Side-chain changes in a minibinder against an Arthrobacter Rv2175c C-terminal domain-containing protein

The starting design is a 66-residue minibinder that rests mainly by its third helix against an Rv2175c C-terminal domain-containing protein from Arthrobacter. All structures and effects described here are model predictions, and none has been tested in the laboratory.

Target sequence: MNDRDTHQRHSSHPAAASRSVPSGKAAQALWQAMEKDGLYTITEAALRLGFGYGPNARASRLTGKGKVLAVKRGDKFLYPAFQFDEPGGRLLPAVKDVIRMGRSAGWTDEQVALWFYATNRSLRGKRPVEVRDDEEQLIGTAQKDMAG

Starting binder sequence: MPTLEELREAYERQTPLQPAGTPESERQIEAFYEFLQRQDRENPFTGLSPDRIFADNYLDFLEEQQ

Predicted starting complex, target first:
Amino acid sequence: MNDRDTHQRHSSHPAAASRSVPSGKAAQALWQAMEKDGLYTITEAALRLGFGYGPNARASRLTGKGKVLAVKRGDKFLYPAFQFDEPGGRLLPAVKDVIRMGRSAGWTDEQVALWFYATNRSLRGKRPVEVRDDEEQLIGTAQKDMAG
Amino acid sequence: MPTLEELREAYERQTPLQPAGTPESERQIEAFYEFLQRQDRENPFTGLSPDRIFADNYLDFLEEQQ
Repeated sequence: MNDRDTHQRHSSHPAAASRSVPSGKAAQALWQAMEKDGLYTITEAALRLGFGYGPNARASRLTGKGKVLAVKRGDKFLYPAFQFDEPGGRLLPAVKDVIRMGRSAGWTDEQVALWFYATNRSLRGKRPVEVRDDEEQLIGTAQKDMAG
Repeated sequence: MPTLEELREAYERQTPLQPAGTPESERQIEAFYEFLQRQDRENPFTGLSPDRIFADNYLDFLEEQQ
């Protein structure tokens, strides 16, 4: 885990992600679920966003810096599939907003990714990834968990 | 900010199906390096590894090239 978002260097929330995101052995099951749904290489992510098919192959619009989660697995960075529209290749709008919220709260990309896969009490035991198309519900849940 | 050599090494690690050392890959790596210099001036890459910088910026770089 790199130093960008793993350490509380500011503000009044010294363990910003620890209450909402499992660690250790519990996180391993969440990583396995995420891997089953898909983790793309940079080349695969680029292809899905339309960069390999010419200028009009897909309406690929990143429209802002740092809006894509990349999680470190070993010595590689991979892109969880849940953030892309199925079968599409565009980034889901509400997911992009949650990623921005998590980063602003000092969460690492890995912590944000795990949050999507952890069962959530505000969702009556569903995982945020299961409601990623429901903007109001997803954002509301993220606001409760990532308050900073 | 990574050096050009650090960026080349990150390119090789993160894109194993695309060979490094060809004229095409070298032009791509150099163009990306220049892109990163512009990004670093606006928002310095403090405390980030070369691989994290690559991962956070390469898709934005590809979009700019369109």

Binder Leu59 sits in a largely hydrophobic pocket, while binder Leu62, Glu63 and Gln66 gather around target Phe51. Binder Phe54 and Tyr58 cover target Ile42, and binder Asp51, Arg52 and Ala55 lie against target Phe77. Arg52 also forms salt bridges with target Asp109 and Glu110. From the first helix, binder Gln14 hydrogen-bonds to the backbone of target Asp75 and Phe77.

Each candidate makes one change to the reference, the best design so far, which is initially the starting design.

Candidate 1. L62E replaces a third-helix leucine that rests against target Phe51. Binding is evaluated for this change, which is predicted to hurt it severely. The model finds no reliable placement for the binder. A carboxylate is costly to remove from water and probably a poor partner for an aromatic face. The reference keeps Leu62.

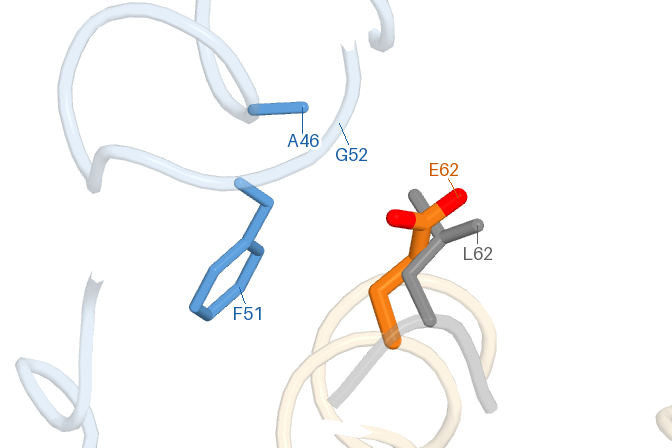
L62E near target Ala46, Phe51 and Gly52, with the old side chain in gray, the new one in orange and target residues in blue. Only one of the repeated predictions is pictured each time, with dashes for its possible hydrogen bonds; the text goes by what most predictions agree on, which may be fewer bonds.

Candidate 2. N43K changes a binder loop asparagine that has no persistent contact with the target. Checked in silico, it looks like a wash. The lysine finds no lasting partner either, which suggests that this position contributes little to the interface. The change is not adopted.

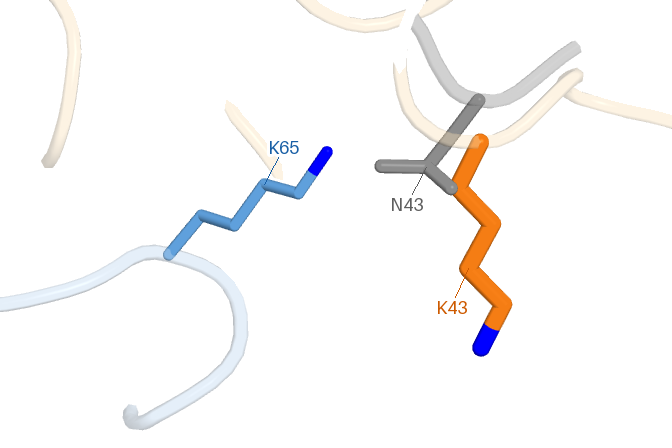
N43K with target Lys65.

Candidate 3. L59V shortens the third-helix leucine that contacts target Ile42, Ala45, Ala46, Phe51, Val68 and Tyr79. In the modelled complex, this variant sharply reduces affinity. No dependable binding arrangement emerges. Valine is hydrophobic but branches close to the backbone, so it probably cannot reach far enough into the pocket. Leu59 stays.

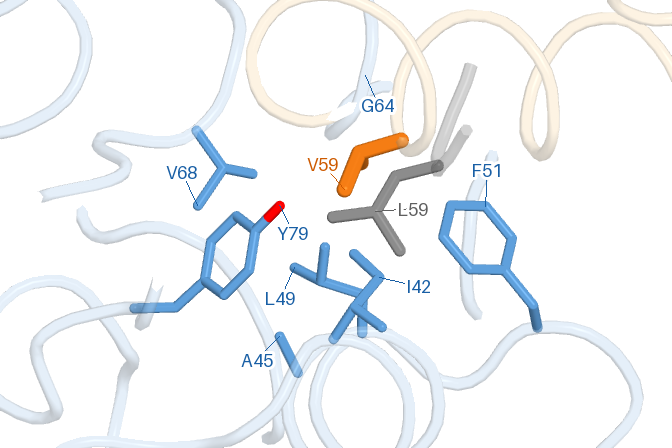
L59V among target Ile42, Ala45, Leu49, Phe51, Val68 and Tyr79.

Candidate 4. P16G removes a proline, in the loop after the binder's first helix, that only grazes target Lys76. Calculations indicate that the change favors complex formation. Gly16 makes no stable target contact, so the contacts do not explain the gain. Freeing the backbone from the proline ring may let the loop settle more comfortably. This candidate becomes the reference.

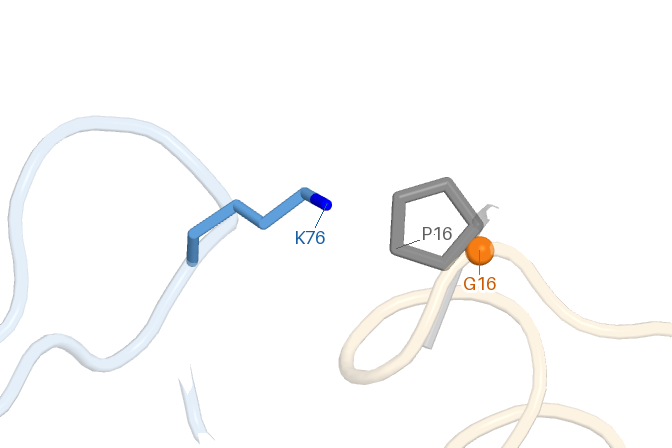
P16G with target Lys76.

Candidate 5. T15G removes the side chain of the neighboring loop threonine, which lies against target Ile42. The change is predicted to help binding. Gly15 only brushes target Ile42 and Thr43, but the binder's Gly16 gains a backbone hydrogen bond to target Thr43, and its Leu17 now meets target Ala46 and Leu47. Binder Leu59 loses contact with target Ile42 and Leu49. Consecutive glycines plausibly let the loop lie along the target helix, outweighing those losses. The new reference carries both glycines.

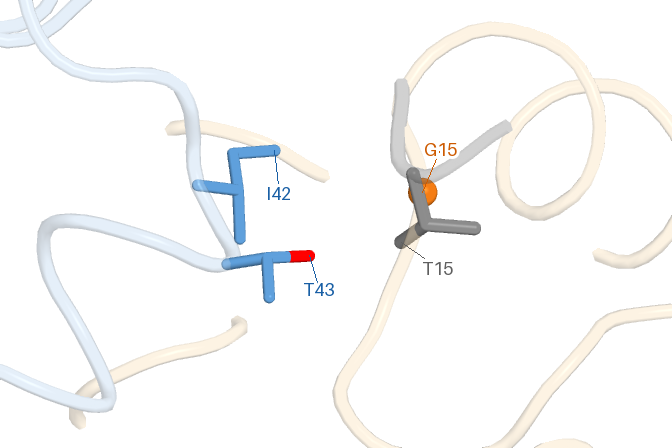
T15G beside target Ile42 and Thr43.

Candidate 6. L48K places a charge at a binder loop position where leucine has no regular target partner. In silico, it looks like neither an upgrade nor a downgrade. Lys48 also stays clear of the target, which probably explains the tolerance, although binder Arg13 loses its backbone hydrogen bond to target Lys76. The reference is unchanged.

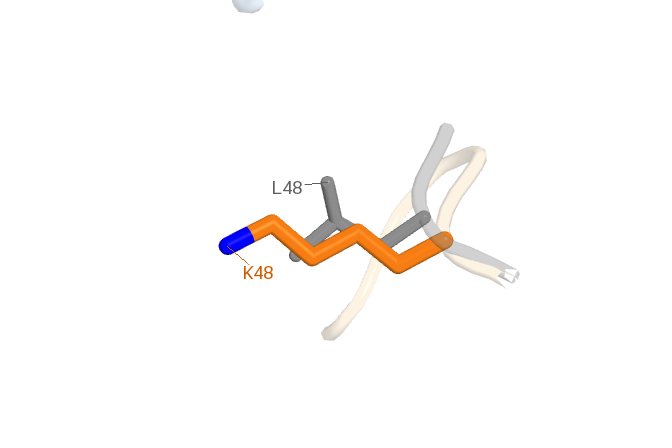
L48K, with no target residue close enough to be drawn.

Candidate 7. A55V enlarges a third-helix alanine that contacts target Phe77 and hydrogen-bonds through its backbone to target Tyr79. The variant lowers the predicted affinity. Val55 keeps both interactions and adds contact with target Ala70, so no lost contact accounts for the result. Its extra methyl groups may crowd a close-fitting spot, and valine suits a helix less well than alanine. Ala55 is retained.

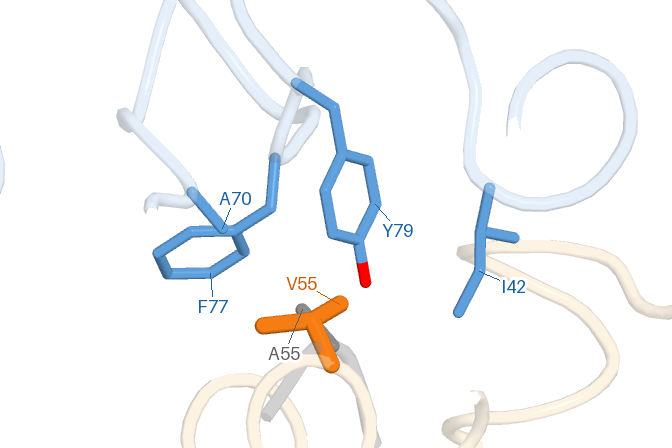
A55V among target Ile42, Ala70, Phe77 and Tyr79.

Candidate 8. L62V puts a shorter, branched side chain in place of the binder leucine against target Phe51. By calculation, the change disfavors complex formation. Val62 still reaches Phe51, but binder Leu17 loses target Leu47 and Phe51. This suggests that Leu62 helps organize a hydrophobic cluster that includes the binder's loop. The reference stands.

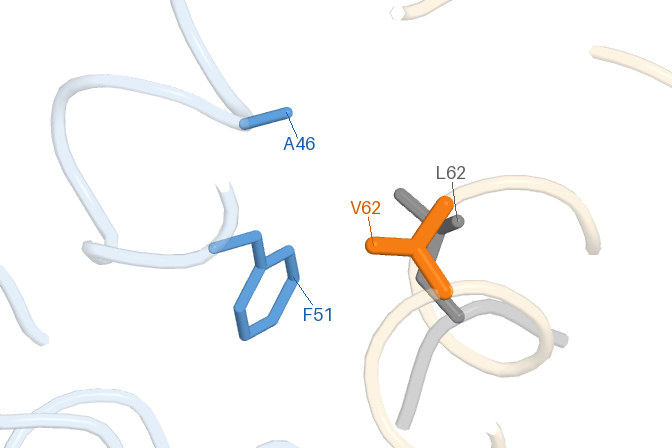
L62V near target Ala46 and Phe51.

Candidate 9. G16A adds a methyl group to the binder loop glycine whose backbone hydrogen-bonds to target Thr43. When binding is evaluated, the change is predicted to hurt it. Ala16 merely skims target Ile42 and Thr43, and the hydrogen bond disappears. With both proline and alanine faring worse than glycine, the loop seems to need a backbone shape or close approach that a side chain hinders. Gly16 stays.

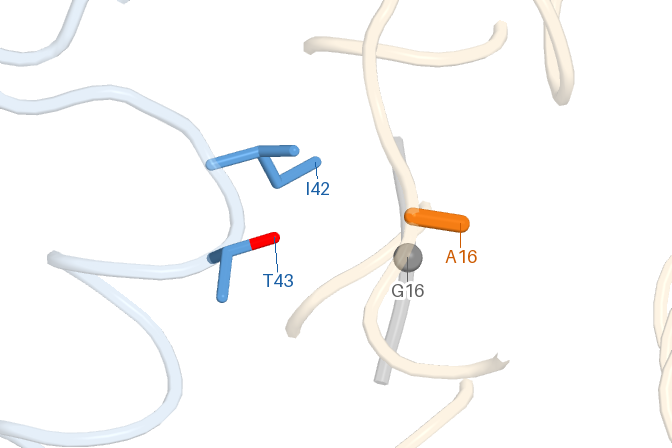
G16A beside target Ile42 and Thr43.

Candidate 10. R13Y changes a first-helix arginine whose backbone hydrogen-bonds to target Lys76. Checked in silico, it looks like a downgrade. Tyr13 keeps that bond and lays its side chain against target Asp75 and Lys76. Binder Leu17 gains contact with target Thr43, but binder Gly16 loses its hydrogen bond there. The ring may shift the adjoining loop, at a cost the added contacts do not repay. The change is dropped.

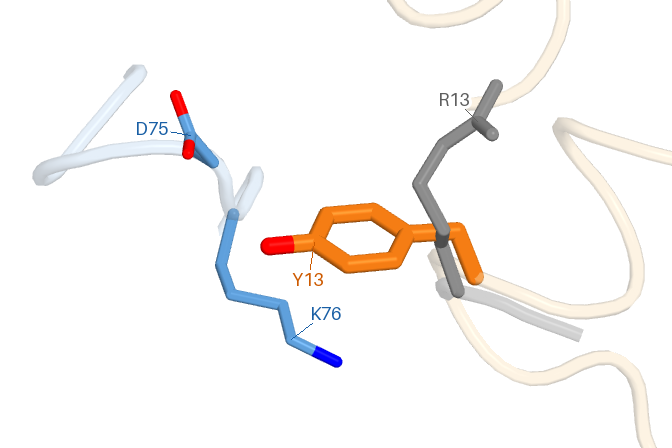
R13Y with target Asp75 and Lys76.

Candidate 11. D56S removes a third-helix negative charge that sits close to the like charge of target Asp109. For the modelled complex, this is an affinity-reducing change. Ser56 makes only glancing contacts with target Lys67, Val68, Arg103 and Asp109. Binder Arg52 loses its salt bridge to Asp109, and binder Asp60 loses contact with target Lys65. Despite the apparent repulsion, Asp56 may help position Arg52 within a wider network of charges. The reference keeps it.

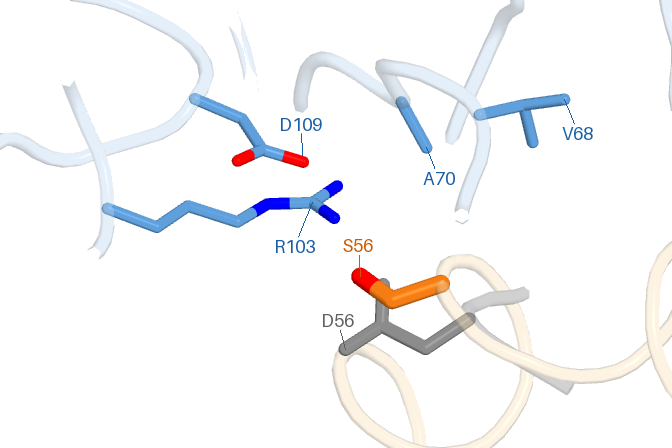
D56S near target Val68, Ala70, Arg103 and Asp109.

Candidate 12. L17F enlarges the binder loop leucine that contacts target Ala46, Leu47 and Phe51. Calculations indicate that it works against complex formation. Phe17 keeps these partners and adds target Thr43, while binder Leu59 regains target Ile42 but loses target Tyr79. The hydrogen bond from binder Gly16 to Thr43 also goes, as does the contact of binder Asp60 with target Lys65. The bulkier ring probably displaces the loop and nudges the third helix. Leu17 is retained.

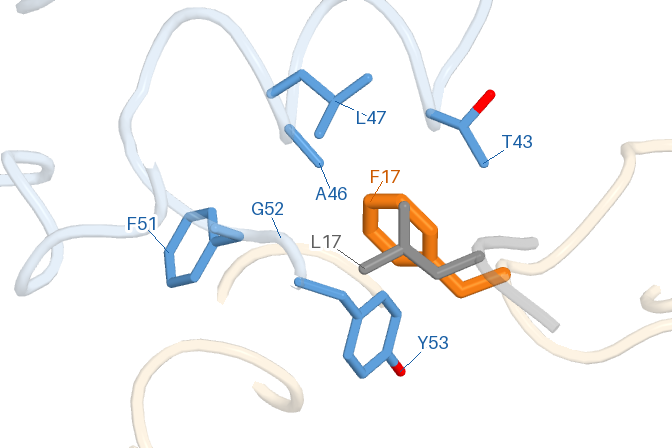
L17F among target Thr43, Ala46, Leu47, Phe51 and Tyr53.

Candidate 13. L62W introduces a large aromatic ring where the binder's leucine meets target Phe51. The change is predicted to hurt binding. Trp62 maintains that contact, but binder Leu17 trades target Leu47 and Phe51 for target Thr43, and binder Leu59 loses target Val68. Excess bulk thus appears to unsettle the same cluster that the shorter valine disturbs. The reference stands.

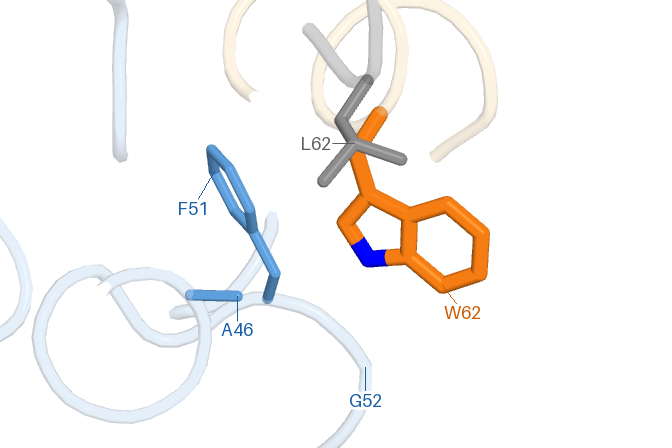
L62W near target Ala46, Phe51 and Gly52.

Candidate 14. E63K reverses the charge of a third-helix glutamate that touches target Phe51 and Ser60 and hydrogen-bonds to the backbone of target Arg61 and Leu62. In silico, it comes out about even. Lys63 contacts target Phe51 and Leu62, with hydrogen bonds to Ser60 and the Leu62 backbone. Binder Gln66 gains a bond to the target's Ser60 backbone, while binder Leu59 loses target Tyr79. A long polar side chain of either charge seems able to find partners here. Glu63 stays.

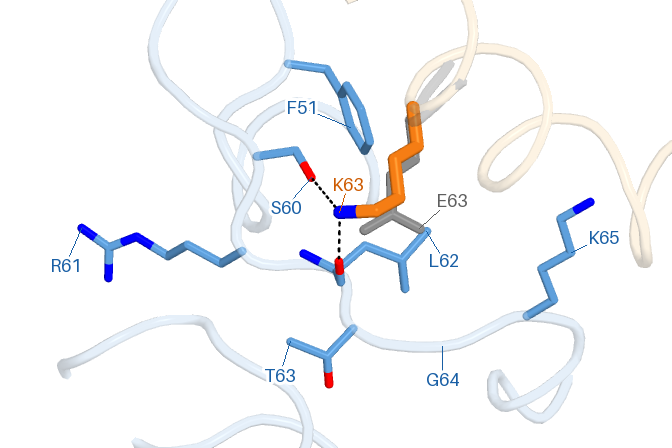
E63K beside target Phe51, Ser60, Arg61 and Leu62.

Candidate 15. L59T puts a small polar residue in place of the binder leucine that now contacts target Ala46, Val68 and Tyr79. The variant greatly reduces the computed affinity. Thr59 loses all three partners and touches only target Leu49. As with valine, short reach is the likely problem, perhaps compounded by a hydroxyl in nonpolar surroundings. The change is not adopted.

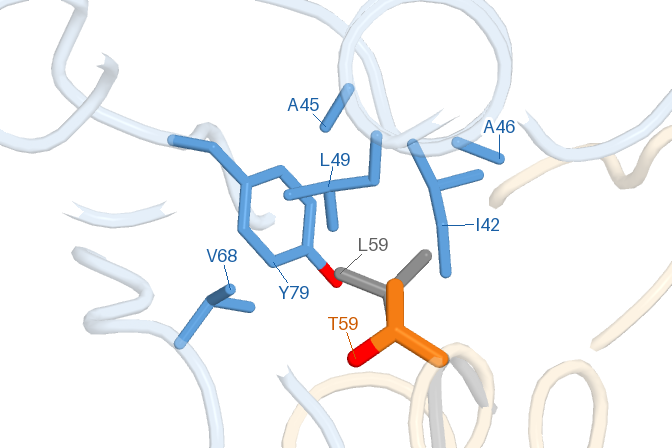
L59T among target Ala46, Leu49, Val68 and Tyr79.

Candidate 16. D60S changes a third-helix aspartate that lies against target Lys65 and hydrogen-bonds to the backbone of target Gly66. Calculations indicate that it is about neutral toward complex formation. Ser60 of the binder keeps the Lys65 contact but not the hydrogen bond, so neither that bond nor the charge appears essential. The reference is unchanged.

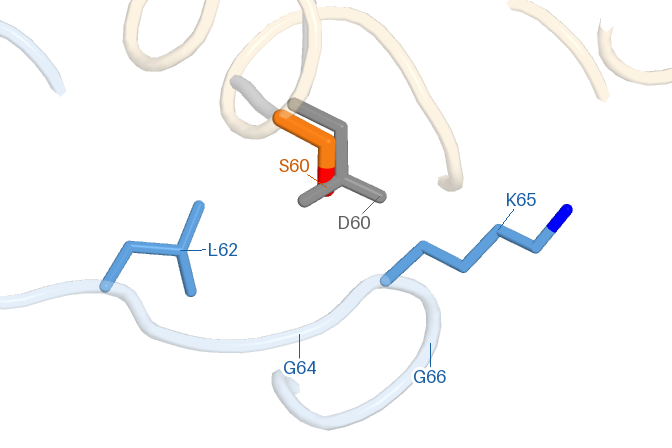
D60S near target Gly64, Lys65 and Gly66.

Candidate 17. L59A cuts back to a methyl group the binder side chain that contacts target Ala46, Val68 and Tyr79. The change is predicted to hurt binding badly. The model cannot place the binder with confidence. Alanine favors helices, so the shared failing of alanine, valine and threonine is most likely an underfilled pocket. Leu59 stays.

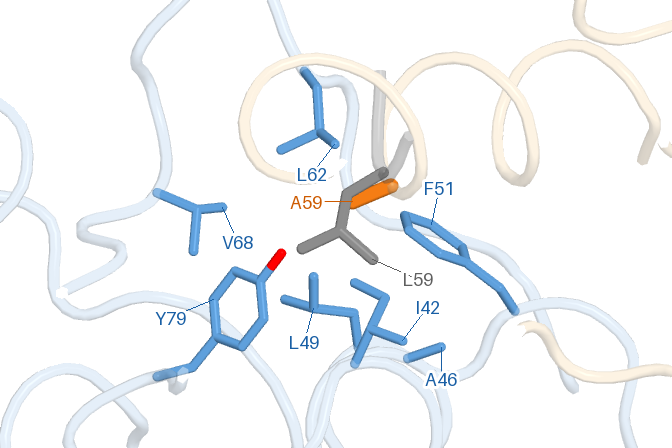
L59A among target Ile42, Ala46, Phe51, Val68 and Tyr79.

Candidate 18. F54L replaces a third-helix phenylalanine that rests on target Ile42. Checked in silico, it looks like an upgrade. Leu54 makes only slight contact with Ile42, and no new interaction explains the gain. A smaller hydrophobic side chain may ease crowding near the binder's loop or sit better in the helix. This candidate becomes the reference.

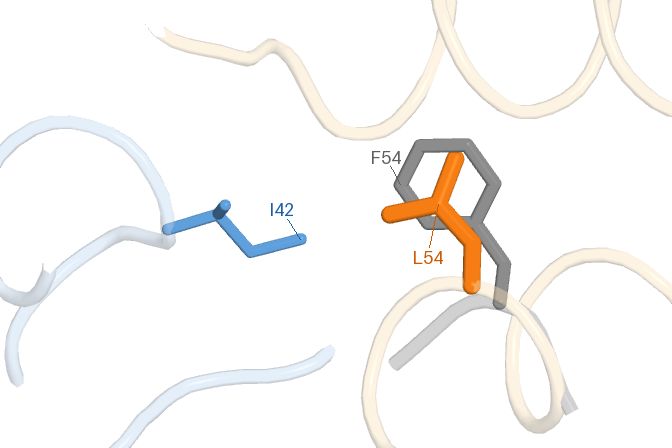
F54L with target Ile42.

Candidate 19. L62F sets a phenyl ring at the binder position where leucine contacts target Phe51. In the modelled complex, the variant strongly reduces affinity. Phe62 still touches Phe51, while binder Leu17 loses target Leu47. Valine and tryptophan also break that contact, pointing to a need for leucine's shape, though the contacts do not explain why this penalty is larger. Leu62 is retained.

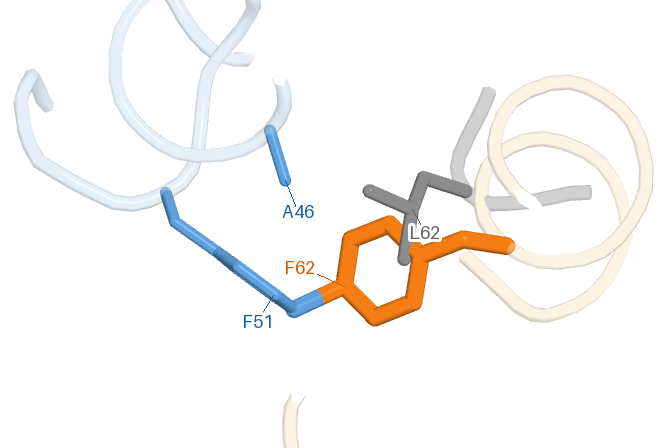
L62F near target Ala46 and Phe51.

The best design overall is candidate 18, which carries T15G, P16G and F54L. It is predicted to bind far better than the starting design, and its interface is modelled with confidence.

Final binder sequence: MPTLEELREAYERQGGLQPAGTPESERQIEAFYEFLQRQDRENPFTGLSPDRILADNYLDFLEEQQ

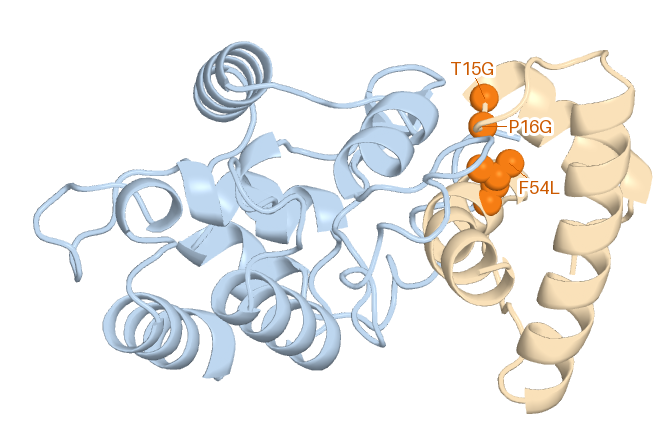
The whole final complex, with the target in pale blue, the binder in pale orange and side chains that differ from the start as orange spheres.

Against this target, the predictions favor a closely fitted hydrophobic center. Binder position 59 needs the reach of leucine to fill the pocket at target Ala46, Val68 and Tyr79. Position 62 also prefers leucine, against target Phe51, over the shorter, aromatic and acidic residues tried. Alanine suits position 55 beside target Phe77, and leucine does better than phenylalanine at 54.

The predictions also favor glycines at binder positions 15 and 16, which appear to let the loop hydrogen-bond to target Thr43 and bring Leu17 onto target Ala46, Leu47 and Phe51. Binder Gln14, Arg52 and Tyr58 keep their starting contacts, although their importance is not tested. Asp56 is worth keeping beside the Arg52 salt bridges, while binder positions 43, 48, 60 and 63 tolerate the polar replacements tried.

The changes to avoid are shortening Leu59, replacing Leu62, and adding bulk at binder positions 16, 17 and 55 or a tyrosine at 13. In these models, an added contact is often worth less than leaving the loop and third helix well seated.